Researcher: The target is the JetD domain-containing protein of the Clostridium Wadjet anti-phage system, possibly just one domain of it: IKVENKELIEEIEYKLISKFNIEYYRNHLEKYSDHRKYILQLNDFFINKSELLNYPVSMNERSFQIWGREKFLQKEEGKSILKNLDIDLGTLNYYDTSEPLAYYSRSKNTPQNVLIIENKDTYYTFRNYLINNNKILDEEITTIIYGAGKNVWKTFKDFKVSVEKHVSNPNNKFFYFGDLDYEGILIYEKFYHLFSKEYNIRPFINGYKKNDRKIRNDGS

The starting binder is a nanobody: EVQLVESGGGLVQPGGSLRLSCTTSTSLFRYFTMGWYRQAPGKQRELVASISRGGSTNYADSMKGRFTISRDNARNTVFLEMNNLTTEDTAVYYCNARLIIAEELSFDYWGQGTQVTVSS

Structure prediction before any mutation:
């Protein structure tokens, strides 16, 4: 072992807190050298800033408190360091956040029918209608969600934590209503591909049929 | 707006050839399965050929390799090359665009048709 490796071994053995499992880095000094800056920042956090762990914060806020970088905990390098040190994620006392989803539920009963709408104006029209009615275009609908175009791909990744449990129940039927144009169809295809294994996803047939009739009439 | 405009029909002698075109300006063209259908007097409308958005072609059995369908996505145009025409090919030829959203949901859009007459 070279002189510089001797210094790294001494640091691993004597300068890191006992909460860290040092076995991986003891046996992988090149990896320790690569990760050293971030390991020492985490070590300092536990020594000098541990009171911040008394309250949960978002994953990005915790990443910033420890490393001065908002996205550290969500990146593969950050995950790898925590895994190698055998640090339980609960020790860092943070919660995941997702993009908020705008939705309205008229009931918490499950299973229910959930309508996801791409178009903002249509969402507000149907939401207002649903306040006093239990059907939209002859389909019983309990919850309506604003999908916001392509953003639905991101917001649905953490769907279970971003909405109430009656909305995310896997036994629900999820109807998607997008625009009848190239982008709207692409959005639905990818949404279905990404999430149909876990959720029962179908097109909102009556909405698409209504919009198709409008296209035919305007084209005449 | 989905508007399909056929062209290229007309009168041709037996053994002759024609090329039909169908054009639309809609942004949906690249998503359509495009097709040609025909209807002879007193007969039902029948599939001639179709071409998927990925370029896979399908031909009615009776076309016997005489017809070729192709598409040009840059120009939103589908073509039907018809060779060795006989009087039995006389029909109105219709362009079809099929939008498939799901297994249970599709829409068909039709052109006005173009007459093909094969006569000596």
């Amino acid at each position: 072992i070279k002189v510089e490796n001797k210094e790294l071994i001494e640091e691993i053995e004597y300068k890191l807190i006992s909460k860290f499992n040092i076995e991986y880095y003891r046996n992988h000094l090149e990896k320790y050298s690569d990760h050293r800056k971030y390991i020492l920042q985490l070590n300092d956090f536990f020594i000098n800033k541990s009171e911040l762990l008394n309250y949960p914060v978002s994953m990005n806020e915790r990443s910033f408190q420890i490393w001065g970088r908002e996205k550290f905990l969500q990146k593969e390098e950050g995950k790898s360091i925590l895994k190698n040190l055998d640090i339980d994620l609960g020790t860092l006392n943070y919660y995941d956040t997702s993009e908020p989803l705008a939705y309205y539920s008229r009931s918490k009963n499950t299973p229910q029918n959930v309508l996801i709408i791409e178009n903002k104006d249509t969402y507000y029209t149907f939401r207002n209608y649903l306040i006093n009615n239990n059907k939209i275009l002859d389909e019983e609908i309990t919850t309506i969600i604003y999908g916001a175009g392509k953003n639905v791909w991101k917001t649905f990744k953490d769907f279970k934590v971003s909405v109430e449990k009656h909305v995310s129940n896997p036994n629900n039927k999820f109807f998607y209503f997008g625009d009848l144009d190239y982008e709207g169809i692409l959005i639905y295809e990818k949404f279905y591909h990404l999430f149909s294994k876990e959720y029962n996803i179908r097109p909102f047939i009556n909405g698409y049929k209504k919009n198709d009739r409008k296209i035919r009439n305007d084209g005449s | 707006e989905v508007q399909l405009v056929e062209s290229g029909g007309g009168l041709v002698q037996p053994g002759g050839s024609l090329r039909l075109s169908c054009t639309t300006s809609t942004s949906l063209f690249r998503y359509f399965t495009m097709g040609w259908y025909r209807q002879a007097p007193g007969k039902q409308r029948e599939l001639v050929a179709s071409i998927s958005r990925g370029g896979s072609t399908n031909y009615a059995d009776s076309m016997k390799g005489r017809f070729t369908i192709s598409r040009d996505n840059a120009r939103n145009t589908v073509f039907l090359e018809m060779n060795n025409l006989t009087t039995e090919d006389t029909a109105v030829y219709y362009c079809n665009a099929r939008l498939i959203i799901a297994e249970e949901l599709s829409f068909d859009y039709w052109g006005q048709g173009t007459q093909v007459t094969v006569s000596s």

Where do they meet?

Modeller: The nanobody covers a largely helical patch. Its CDR1 lies against target D181, Y182 and I185, its CDR2 reaches target E189, and its CDR3 runs across target R202, P203, I205 and Y208 toward D212 and R216. Numbering is sequential along each chain, not by an antibody scheme. All structures and effects on binding here are computed, not measured.

Researcher: With that nanobody as the template, what does L105K in CDR3 do?

Modeller: Predicted affinity falls sharply. Binder L105 rests against target P203, I205 and Y208, and the mutant has no reliable pose. That greasy surface probably cannot compensate for stripping water from a charged lysine.

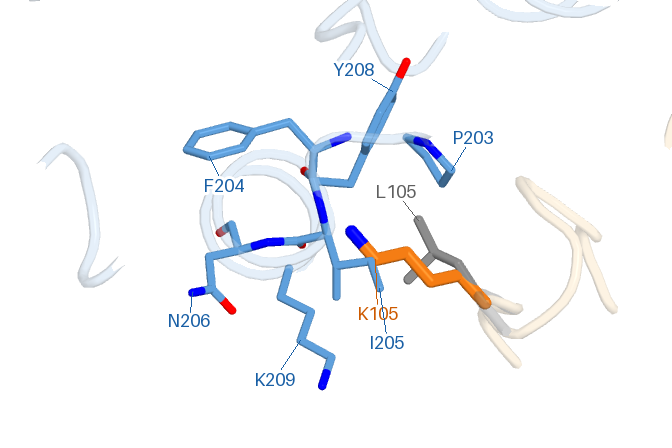
L105K overlaid on the template's pose near target P203, I205 and Y208, with the old side chain gray, the new one orange and target residues blue. Here and below, any dashes link polar atoms that lie close in one sampled model; the text follows the consensus of the predictions, so the two can differ.

Researcher: And R53M+I101F+Y109N?

Modeller: Predicted affinity falls a long way, and the binder cannot be placed with confidence. Methionine cannot keep binder R53's salt bridge to target E189. The other mutations alter I101, which touches target Y208, and Y109, which hydrogen-bonds to target D212. Any of them could be responsible.

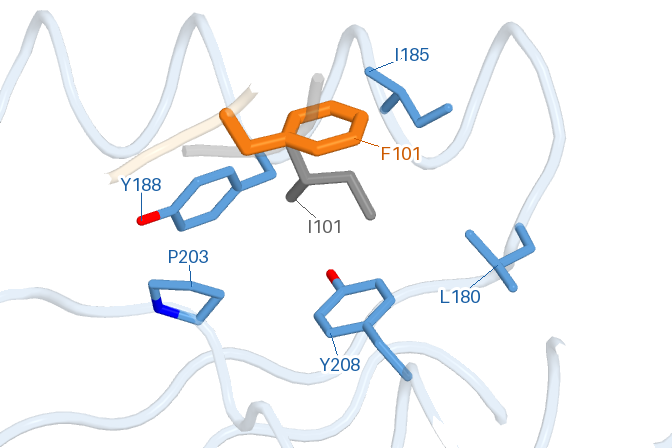
I101F overlaid near target I185, Y188 and Y208.

Researcher: What about L28I+G54D+I101Y, one in each CDR?

Modeller: Predicted affinity rises, and this becomes the template. Where I101 meets target Y208, Y101 lies against L180, I185, Y188 and P203, so its broad ring may fill that hydrophobic patch better. Binder I28 keeps target D181 and adds I185, while position 54 has no lasting contact either way.

The pose also shifts. Binder Y31 gains a hydrogen bond to the backbone of target Y182, F107 trades target K209 and D212 for L180, and D108 loses its backbone hydrogen bond to target R216. The credit belongs to the mutations as a set.

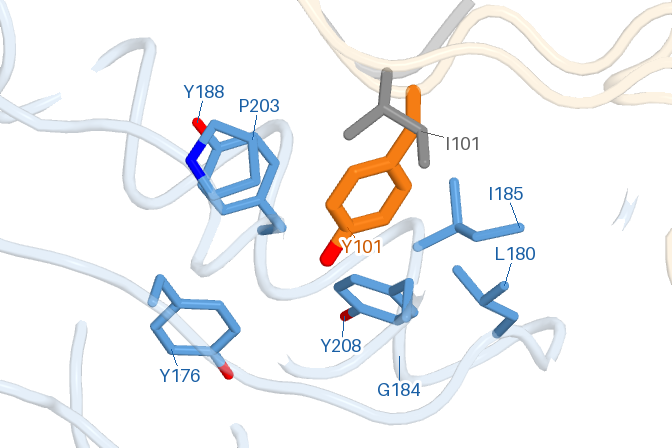
I101Y among target L180, I185, Y188 and P203.

Researcher: How does S27I+L105S+S106G fare?

Modeller: There is a steep fall in predicted affinity, with no trustworthy pose. Binder S27 only grazes target Y182, and S106 has no consistent partner. The likeliest cause is serine being too small and polar to replace L105, though glycine may also loosen the loop.

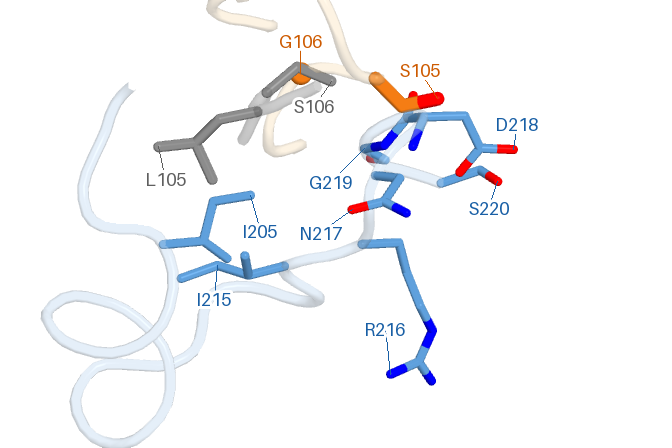
L105S+S106G overlaid near target I205 and R216.

Researcher: What happens with L99N+S106K+D108F, all in CDR3?

Modeller: Predicted affinity falls heavily, and the placement is uncertain. Of these binder residues, only L99 has a steady contact, with target I185. A polar amide plausibly suits that hydrocarbon neighbor poorly, but the other mutations could disturb the loop too.

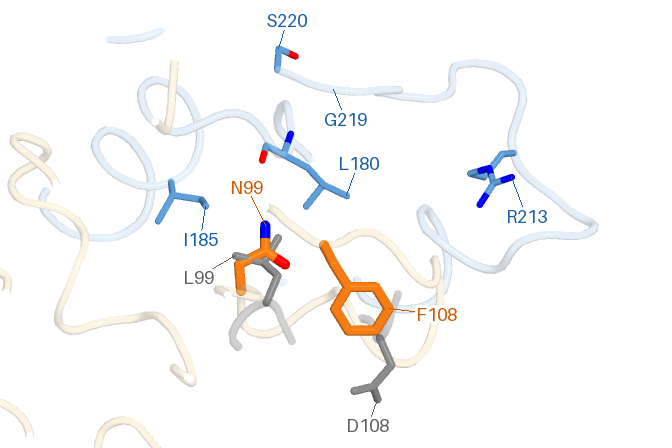
L99N and D108F with target L180, I185 and R213.

Researcher: And R30W+Y31F+Y101F?

Modeller: Predicted affinity falls. Binder W30 hardly reaches target Y182, which R30 leans on. F31 adds target L186 but, lacking a hydroxyl, loses the hydrogen bond to Y182's backbone. F101 swaps target P203 for Y208. In the shifted pose, binder A102 gains target Y188, and F107 and Y109 engage target D212. These new contacts apparently do not make up for the losses.

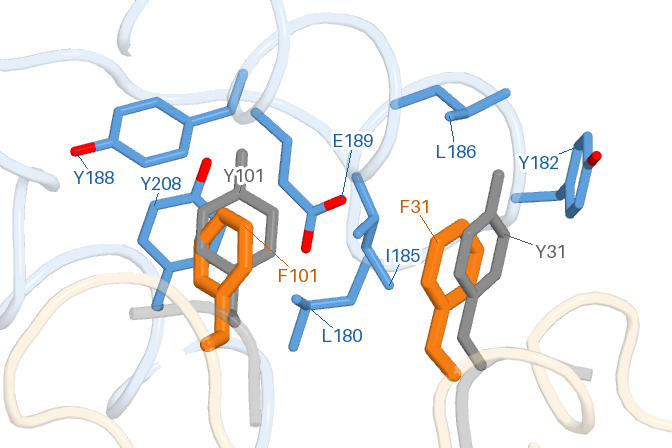
Y101F and Y31F with target Y182, I185, L186 and Y188.

Researcher: What does I28F+L105I+S106G give?

Modeller: A large fall in predicted affinity, without a dependable pose. Phenylalanine may crowd target D181 and I185. Isoleucine at binder 105 stays hydrophobic but branches nearer the backbone, which could spoil the fit against target P203, I205 and Y208. Neither effect can be separated from the glycine's.

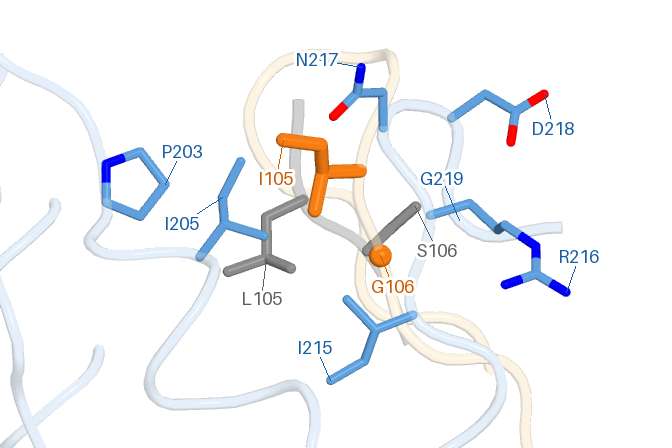
L105I+S106G overlaid near target P203 and I205.

Researcher: What about R30I alone, in CDR1?

Modeller: Predicted affinity rises, and the template now carries I30. Both side chains lie against target Y182, so a change of partner does not explain the gain. A compact hydrophobic group may simply sit on that ring more favorably than a flexible, charged arginine.

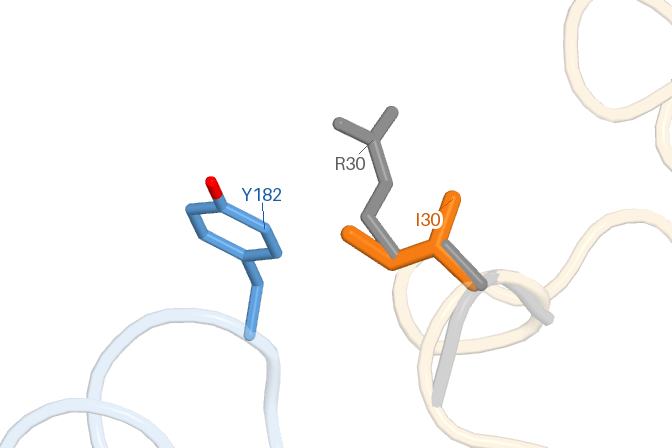
R30I beside target Y182.

Researcher: How does R53S+Y101I+E104D do?

Modeller: Predicted affinity falls markedly, and no clear pose emerges. Serine gives up the salt bridge to target E189, and binder 101 reverts to isoleucine. Aspartate keeps E104's charge but may be too short to pair well with target R202. Their shares of the loss are unknown.

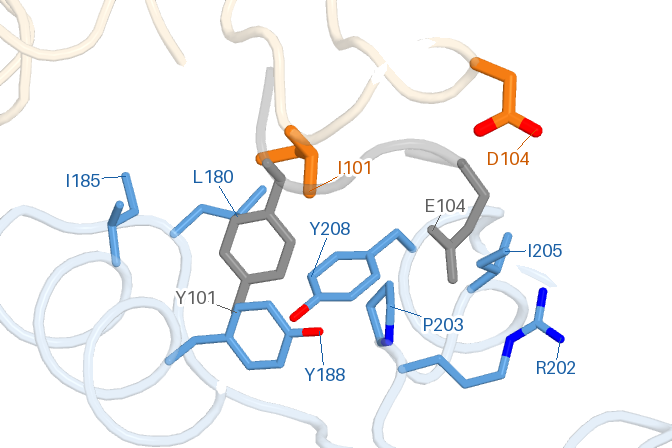
Y101I and E104D overlaid near target Y188, R202 and P203.

Researcher: And E104M by itself?

Modeller: It brings a sharp fall in predicted affinity and leaves the pose unresolved. Binder E104 pairs with target R202 while lying along P203 and I205. Methionine could plausibly supply the packing but not the charge, which suggests the salt bridge matters.

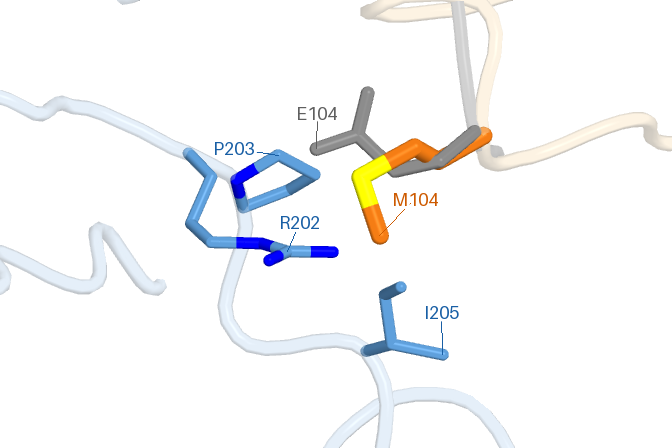
E104M overlaid near target R202, P203 and I205.

Researcher: What comes of E104Y+L105I+Y109L?

Modeller: Predicted affinity falls far below the template's, with no credible placement. Binder Y109 only brushes target L180 in this template, so suspicion rests more on losing the acid facing target R202 and reshaping the neighboring leucine.

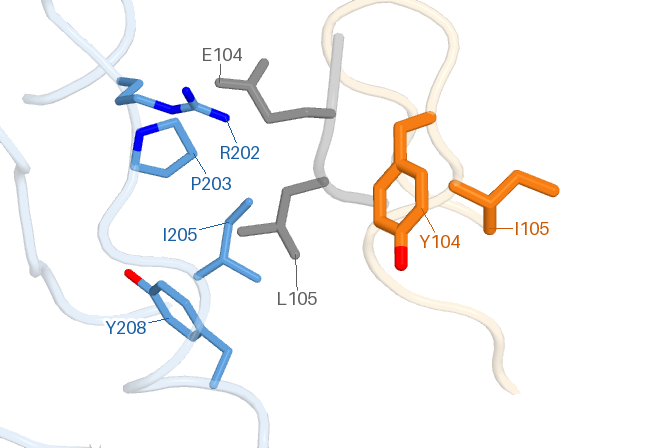
L105I and E104Y overlaid near target R202, I205 and Y208.

Researcher: And Y31L+Y101E+F107Y?

Modeller: Predicted affinity falls steeply. The binder adopts a different pose: L31 leaves target Y182 and I185 for L180, P203 and Y208, while Y107 moves from L180 and Y208 onto Y182 and I185. Binder E101 retains only target L180. Losing Y31's hydrogen bond and putting a charge on the hydrophobic patch may together undo the earlier arrangement.

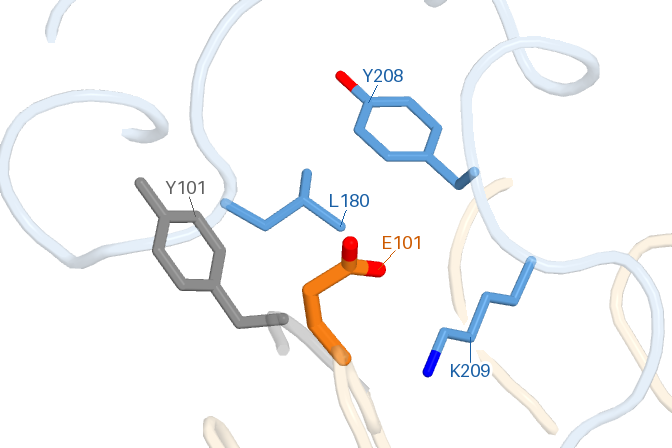
Y101E near target L180, Y208 and K209, with the template overlaid on the mutant's pose.

Researcher: What does I30V+R53W+E104Q do?

Modeller: The fall in predicted affinity is large, and the pose is in doubt. Valine offers target Y182 less surface, and the other mutations remove the charges facing target E189 and R202. Glutamine is about glutamate's size, so the result fits a need for charge at binder 104 without isolating it.

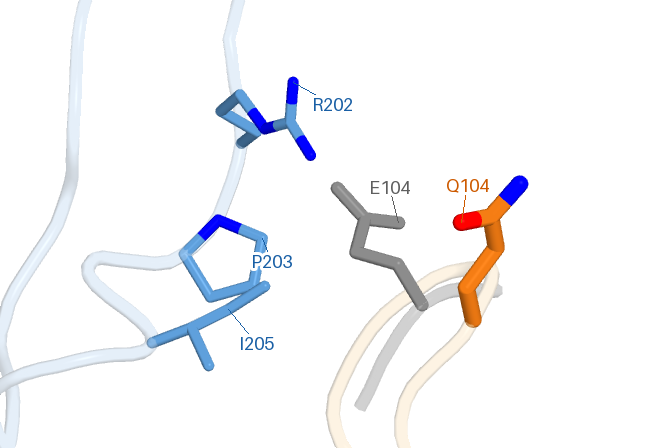
E104Q overlaid near target R202, P203 and I205.

Researcher: What about A102S in CDR3?

Modeller: Predicted affinity falls substantially, and no convincing pose remains. Binder A102 sits against target P203. Serine adds only a hydroxyl, so the spot may be too tight or too nonpolar for it, though that contact hardly explains so large an effect.

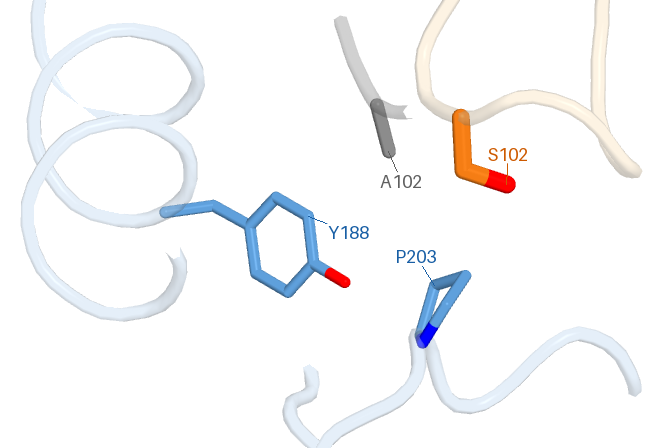
A102S beside target Y188 and P203.

Researcher: And Y31S+L99P+Y101T?

Modeller: Predicted affinity falls a great deal, with no settled pose. All the replaced binder residues touch target I185. Serine and threonine cover much less surface than tyrosine, and proline may bend CDR3, so several causes are plausible.

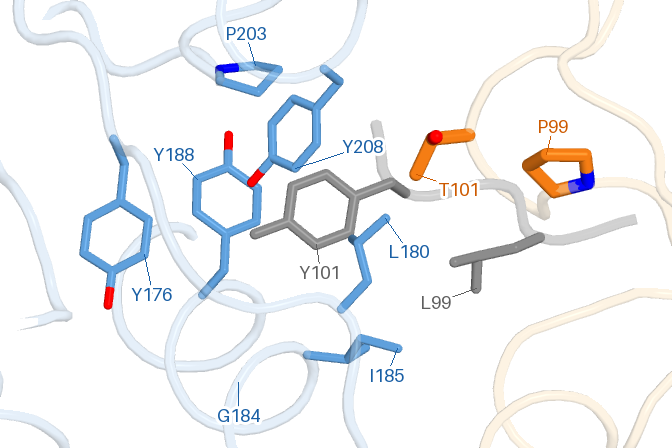
Y101T and L99P overlaid near target L180, I185 and Y188.

Researcher: Which design comes out best?

Modeller: The one carrying L28I+R30I+G54D+I101Y. Its predicted affinity is far above the starting nanobody's, although the modelled interface is only moderately certain. Its sequence is: EVQLVESGGGLVQPGGSLRLSCTTSTSIFIYFTMGWYRQAPGKQRELVASISRDGSTNYADSMKGRFTISRDNARNTVFLEMNNLTTEDTAVYYCNARLIYAEELSFDYWGQGTQVTVSS

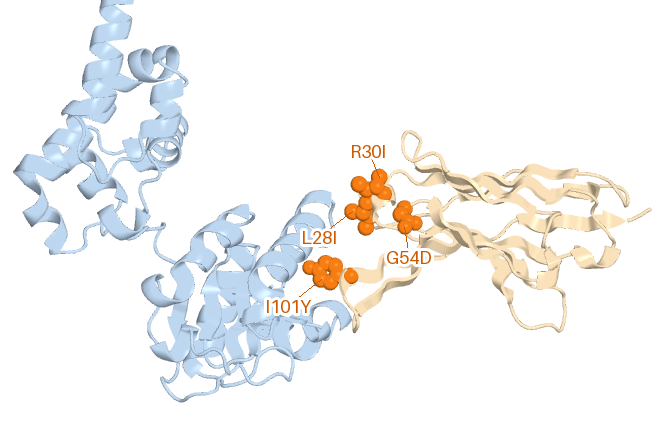
The final complex, with the target pale blue, the binder pale orange and side chains that differ from the start as orange spheres.

Researcher: So what does this target want from a binder?

Modeller: The predictions favor hydrophobic cover from target L180 and I185 across to P203, I205 and Y208, supplied by binder L99, Y101, a small A102, L105 and F107. In CDR1, they favor isoleucines at 28 and 30 against target I185 and Y182, and a tyrosine at 31 that hydrogen-bonds to Y182's backbone. Complementary charges complete the site, with binder E104 facing target R202 and binder R53 facing target E189.

Single mutations give the clearest support for I30, A102, E104 and L105; the other preferences rest on contacts and combined changes. The predictions argue against a charge at 105, a hydroxyl at 102 and losing the acid at 104, and more tentatively against small or charged replacements for the tyrosines at 31 and 101.